# Exploring a nanobody interface with ACR123Cp

The target is ACR123Cp from Eremothecium.

Target sequence, possibly a single domain: MTQTKTADYTVSTLGGDDVRLLVTMPVELTASKKVPVSIVVSGRCDGVNEELAATVYGVPYKGSDVVTSVLLDTADNRIRDFGSTFCRVLVKKVGLPCYVSVSSSVGRMLDSGDQLAVIRKALEHLTS

Starting nanobody, numbered sequentially along the chain: EVQLVESGGGLVQAGGSLRLSCVASGIKGFDFDMAWYRQPPGNERDWVATINSTKTDYADSVKGRFTVSRDNAKNTLYLQMNSLEPEDTATYYCWDVLNDIWGQGTLVTVSS

Folding the sequences together gives this model.
Amino acid sequence: MTQTKTADYTVSTLGGDDVRLLVTMPVELTASKKVPVSIVVSGRCDGVNEELAATVYGVPYKGSDVVTSVLLDTADNRIRDFGSTFCRVLVKKVGLPCYVSVSSSVGRMLDSGDQLAVIRKALEHLTS
Amino acid sequence: EVQLVESGGGLVQAGGSLRLSCVASGIKGFDFDMAWYRQPPGNERDWVATINSTKTDYADSVKGRFTVSRDNAKNTLYLQMNSLEPEDTATYYCWDVLNDIWGQGTLVTVSS
């Protein structure tokens, strides 16, 4: 029986807005071959609907490589690029398939320092 | 595997300059997102600067004073720090984002 856990984090941005990070992963990373790590990055929702703008899927490949595929794409290159970078970082860290989904509002809120803060938070959670 | 070693830290008077280096060892050069962070005494690590293939970005507190650059032939990332202030006192780290590897840090102390 493969068990999963879900964690919800808030990451403060340099601009003062919050970003939510929802992480779902197997309880034992090394024991599961079929349960991916899944991350959703969204902006603070105050009664406003958020739409997913990009979803990137990644898998480990031979050696230390990562193969990614954009499952849901967006005209905003910044959102797609953030999702792709995040996904590659996750796959490389855990050695498992990963999904990263990013909402449309997040791309407009995050400069590179904020993007790195979100990625760091996820990595800290994964390394406990 | 990539390993990072920072150097160039030291004691400097306010208004002075230092150039930090981060040397990467491993099979691949610097075509990843790289970042400089700093940890003031007793505080958390703060983002300083980011460099990738297309752009550089800086924290507001260092814009105009600090410049990040790299020399891919030497696998070296640089942080040029000018007009240093006592508030810049910290241990400075480089971070290879894709590999999630941090250097050991180099201490910068800015005296008044």

All structures and outcomes here are computed rather than measured, so real binding may differ.

## Step 1: D100K

Q: The binder's D100, in CDR3, forms a salt bridge with target K93 and touches target L123. What happens when D100K reverses its charge?

A: The substitution is predicted to weaken binding greatly. The model can no longer place the binder reliably, plausibly because attraction to K93 has become repulsion. The starting design remains the current lead.

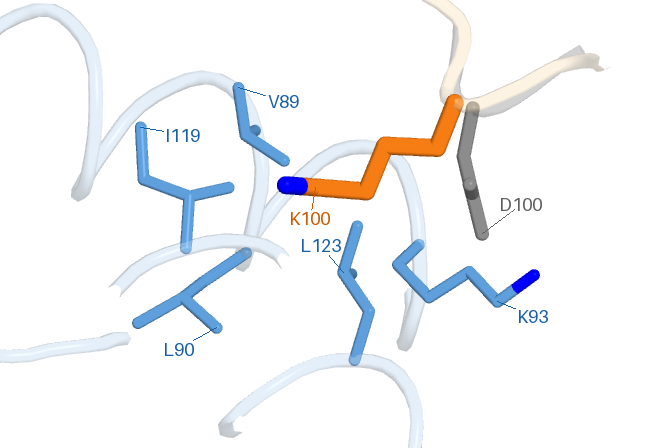
D100K overlaid on the earlier pose near target K93 and L123, with the old side chain gray, the new one orange and target residues blue. Here and below, any dashes link polar atoms that lie close in one sampled model; the discussion ignores those that don't recur across predictions.

## Step 2: L98Y

Q: L98, in CDR3, rests against target R88, V89 and K92. How does the larger, aromatic side chain of L98Y fare?

A: Predicted affinity is higher, and L98Y joins the current lead. Tyrosine meets the same residues, while binder N99 loses its packing against K92. The ring may cover the valine and the long arginine and lysine stems more fully.

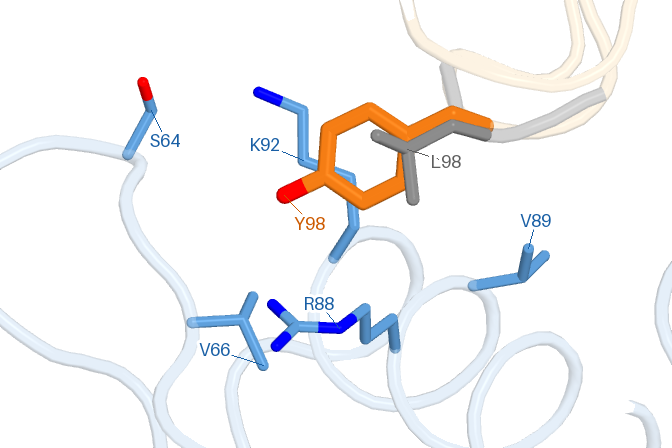
L98Y beside target R88, V89 and K92.

## Step 3: T50F

Q: T50, in CDR2, hydrogen-bonds to target S112 and touches target L116. What follows when T50F trades its hydroxyl for a nonpolar ring?

A: This is predicted to stabilize the complex, so the current lead now carries T50F with L98Y. F50 lies against both S112 and L116, and binder K55 gains a hydrogen bond to S112. The likely benefit is broader nonpolar contact, with the serine's polar needs met by neighbors.

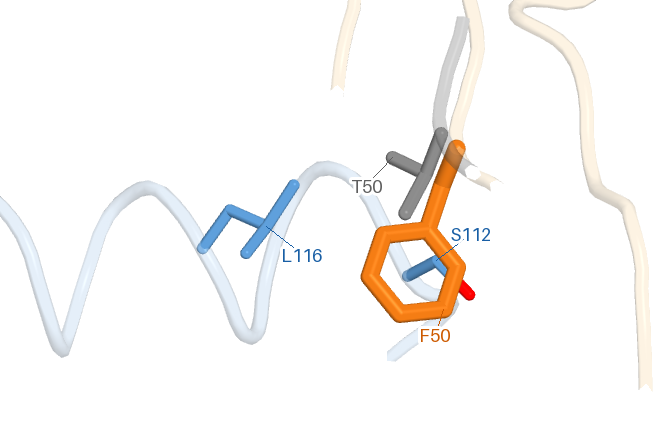
T50F with target S112 and L116.

## Step 4: F30G

Q: F30, in CDR1, has no lasting contact with the target. Does removing its side chain through F30G matter?

A: Predicted affinity is about the same. Glycine makes no consistent contact either, suggesting that the ring adds little to the interface. The current lead keeps F30.

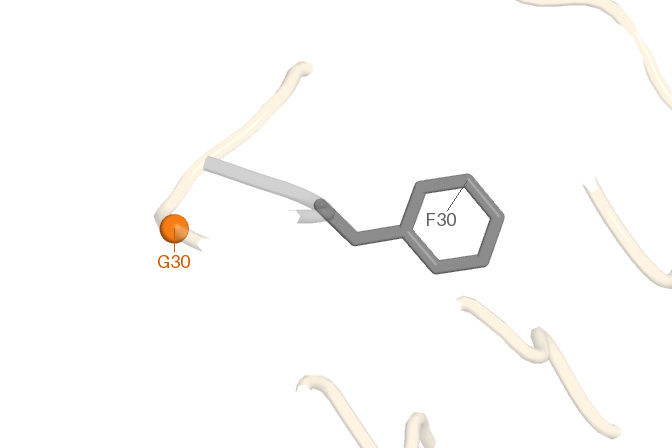
F30G, with the old binder overlaid on the new pose and no target residue close enough to draw.

## Step 5: D100Y

Q: Back in CDR3, D100 still pairs with target K93 and touches target L123. What does an uncharged ring, D100Y, do here?

A: The variant is far less likely to bind, by the model, and is dropped. Y100 keeps the L123 contact but loses the salt bridge. Together with D100K, this suggests that the negative charge itself matters, and merely avoiding repulsion is not enough.

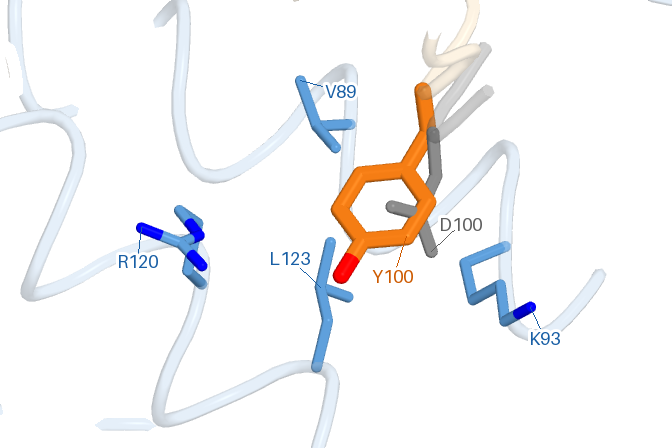
D100Y among target V89, K93, R120 and L123.

## Step 6: F32Y

Q: F32, in CDR1, does not engage the target consistently. What comes of adding a hydroxyl with F32Y?

A: Modelled binding is essentially unchanged, so F32 stays. The tyrosine finds no regular partner on the target, probably because it lies too far away.

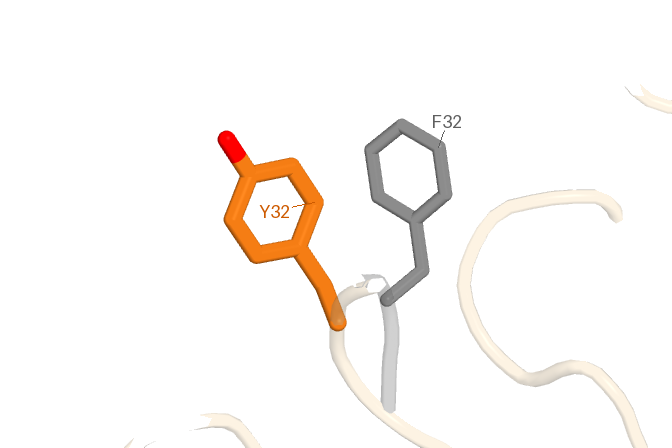
F32Y, with no target residue near enough to show.

## Step 7: K28S

Q: K28, in CDR1, forms a salt bridge with target D65 in the starting design but has no persistent contact in the current lead. How does K28S, which removes the charge, compare?

A: The complex is predicted to be about as stable as before. Serine also lacks a steady partner, so the early salt bridge appears dispensable in this design. K28S is not carried forward.

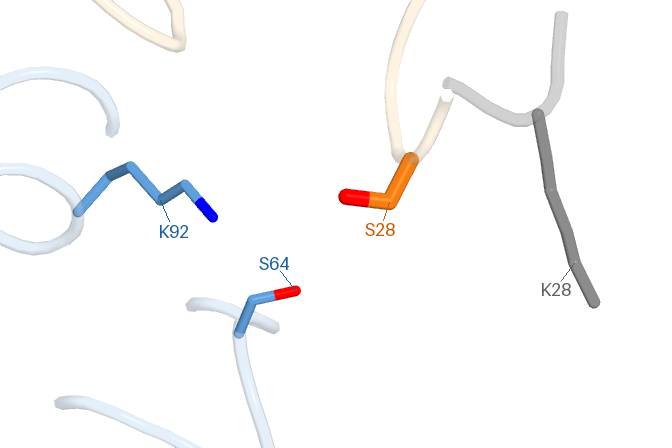
K28S near target S64 and K92, with the old binder overlaid on the new pose.

## Step 8: Y98F

Q: Y98, in CDR3, lies against target R88, V89 and K92. What happens when Y98F removes its hydroxyl?

A: Predicted affinity holds roughly level, and the current lead retains Y98. Phenylalanine keeps R88 and K92 and touches target V66 in place of V89. The earlier gain over leucine therefore seems to come from the ring rather than the hydroxyl.

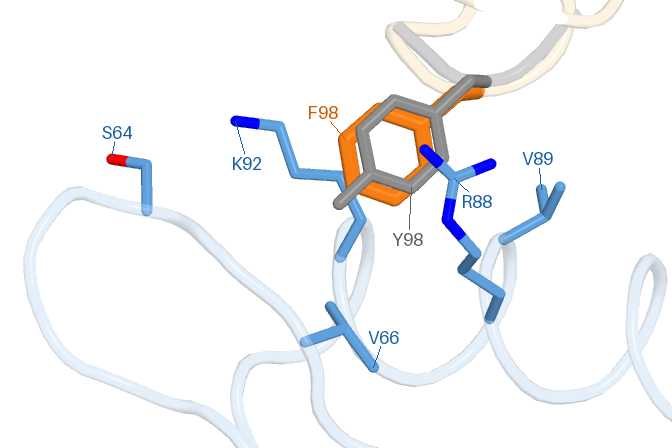
Y98F with target V66, R88, V89 and K92.

## Step 9: D57Y

Q: D57, in CDR2, sits against target S112 and hydrogen-bonds to its backbone and side chain. What is the effect of D57Y?

A: It is predicted to destabilize the complex severely, so D57 stays. Tyrosine still touches S112, but those hydrogen bonds vanish, as does the one from binder K55. A bulky ring probably cannot reproduce the carboxylate's bonding geometry.

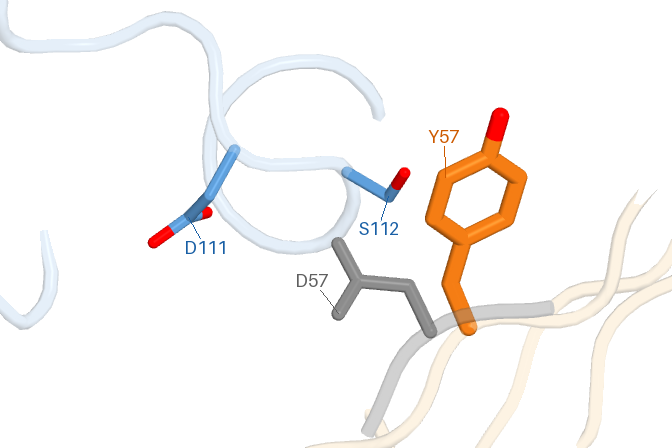
D57Y next to target D111 and S112.

## Step 10: A35M

Q: A35, in CDR1, only grazes target L116. How does a longer nonpolar side chain, A35M, affect the complex?

A: Predicted affinity is much lower, and no reliable binding arrangement emerges. There are no new contacts to explain this, though methionine may crowd a space suited to alanine. The current lead keeps A35.

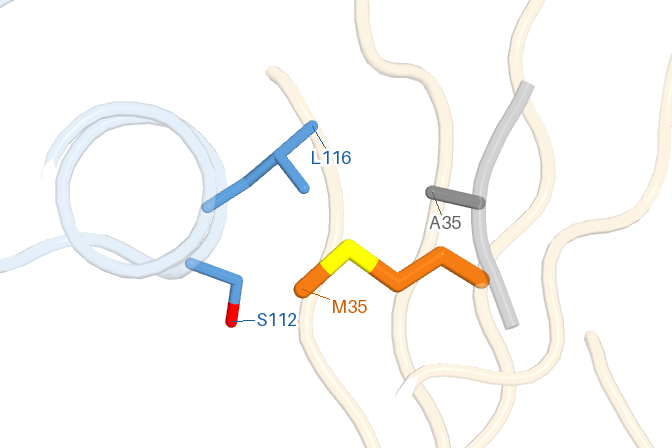
A35M near target S112 and L116.

## Step 11: D33Y

Q: D33, also in CDR1, brushes target T85. What does D33Y bring?

A: By the model, the variant is about as likely to bind, and it is not adopted. Y33 meets target T85 and L116, binder W47 reaches L116, and binder V97 reaches target V89.

However, binder Y37 leaves target R120, and binder R45 brings a like charge near that arginine. Target S112 also loses its hydrogen bond with binder K55 and its backbone bond with binder D57. The gains and losses plausibly cancel.

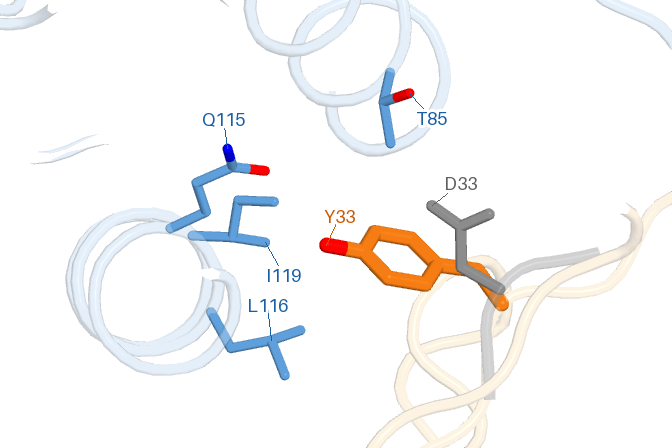
D33Y with target T85, Q115, L116 and I119.

## Step 12: W95V

Q: W95, in CDR3, spans L116, R120 and L123 along a target helix. What happens when W95V makes it smaller but keeps it hydrophobic?

A: Binding is predicted to weaken sharply, and W95 is retained. Valine makes no sustained target contact. Binder Y37 shifts from R120 to L116, and binder D100 loses L123. Binder W47 gains contact with target D111, and binder T54 hydrogen-bonds to target D81. This rearrangement suggests that the broad tryptophan ring helps seat the whole binder.

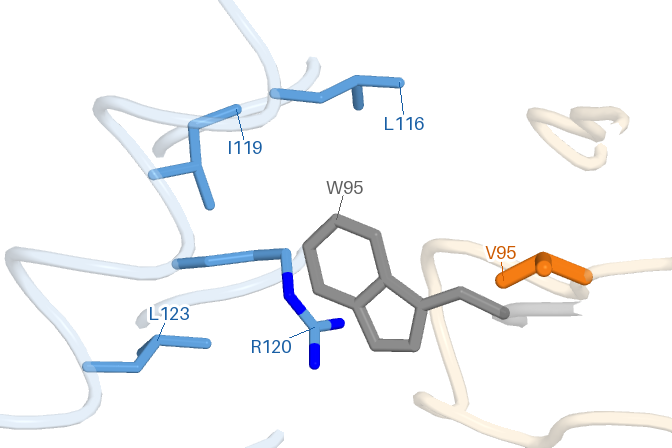
W95V facing target L116, I119, R120 and L123.

## Step 13: N99Y

Q: N99, in CDR3, now makes only glancing contact with target K92. How does N99Y fare?

A: Predicted affinity is lower, so the current lead keeps N99. Tyrosine does settle against K92, which leaves the decline unexplained by the contacts. Closer packing alone does not guarantee a better prediction.

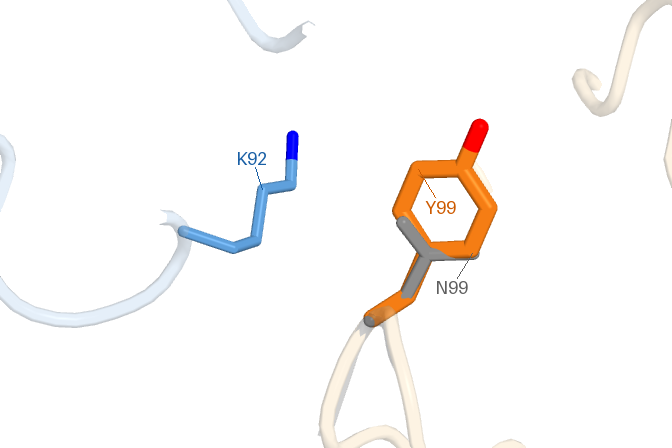
N99Y beside target K92.

## Step 14: V97F

Q: V97, in CDR3, touches target L116. What follows when V97F enlarges this hydrophobic side chain?

A: The model finds the variant far less likely to bind and cannot settle on a placement for it. Phenylalanine may be too large for the space beside L116, although no dependable structure confirms a clash. V97 stays.

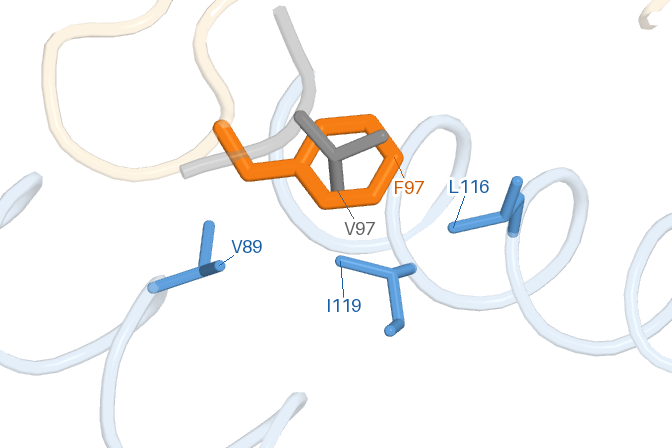
V97F among target V89, L116 and I119.

## Step 15: D57K

Q: D57, in CDR2, holds target S112 through backbone and side-chain hydrogen bonds. What does a long, positive side chain, D57K, do there?

A: The complex is predicted to be much less stable, and the substitution is discarded. K57 touches S112 without hydrogen-bonding, and binder K55 loses its bond too, although binder W47 gains contact with target L116. Lysine's side chain cannot accept hydrogen bonds as aspartate's does, which may explain the loss.

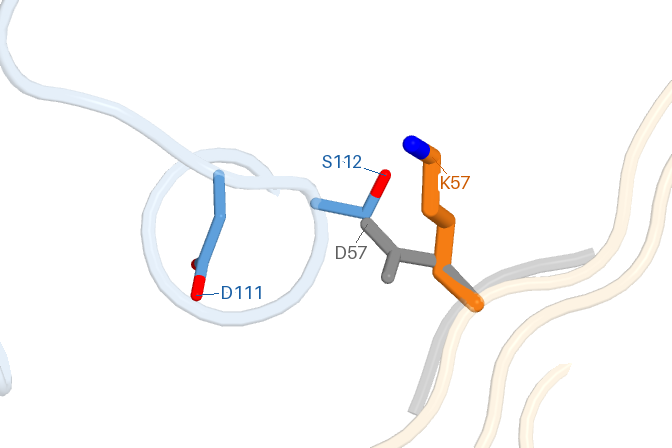
D57K with target D111 and S112.

## Step 16: D57V

Q: D57V replaces the same CDR2 aspartate, hydrogen-bonded to target S112, with a nonpolar residue of similar size. How does it compare?

A: Predicted affinity is far lower, and the current lead is unchanged. Valine touches S112 but forms no hydrogen bond to it, while binder D100 gains packing against target K93. Binder K55 keeps its bond this time, so losing aspartate's own hydrogen bonds is the likeliest cause shared by all the replacements here.

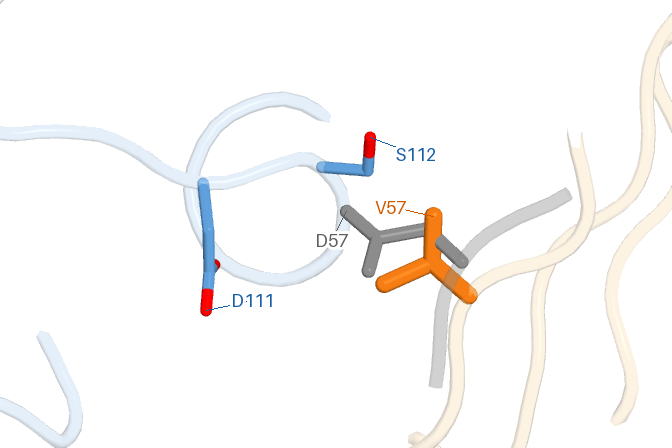
D57V alongside target D111 and S112.

## What the predictions favor

The best design overall combines L98Y and T50F. It has a confidently modelled interface and is predicted to bind far more strongly than the starting nanobody.

Final sequence: EVQLVESGGGLVQAGGSLRLSCVASGIKGFDFDMAWYRQPPGNERDWVAFINSTKTDYADSVKGRFTVSRDNAKNTLYLQMNSLEPEDTATYYCWDVYNDIWGQGTLVTVSS

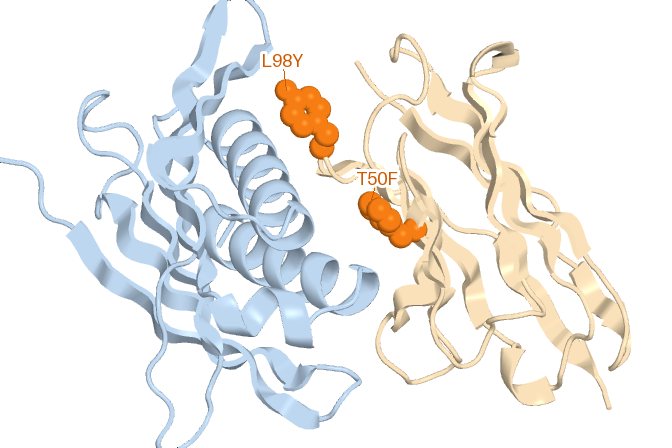
The final complex, with the target pale blue, the binder pale orange and the T50F and L98Y side chains as orange spheres.

The predictions favor aromatic rings at particular binder positions: W95 across target L116, R120 and L123, F50 against target S112 and L116, and tyrosine or phenylalanine at 98 beside target R88 and K92. Framework Y37 and W102 also contact target R120, and W47 meets target S112 and G113, though these binder positions are untested.

They also favor aspartate at binder 57, hydrogen-bonding to target S112 alongside binder K55, and at binder 100, pairing with target K93.

The model argues against replacing either aspartate, shrinking W95, or adding bulk at the binder's A35, V97 or N99. The substitutions tried at CDR1 positions 28, 30, 32 and 33 make little predicted difference.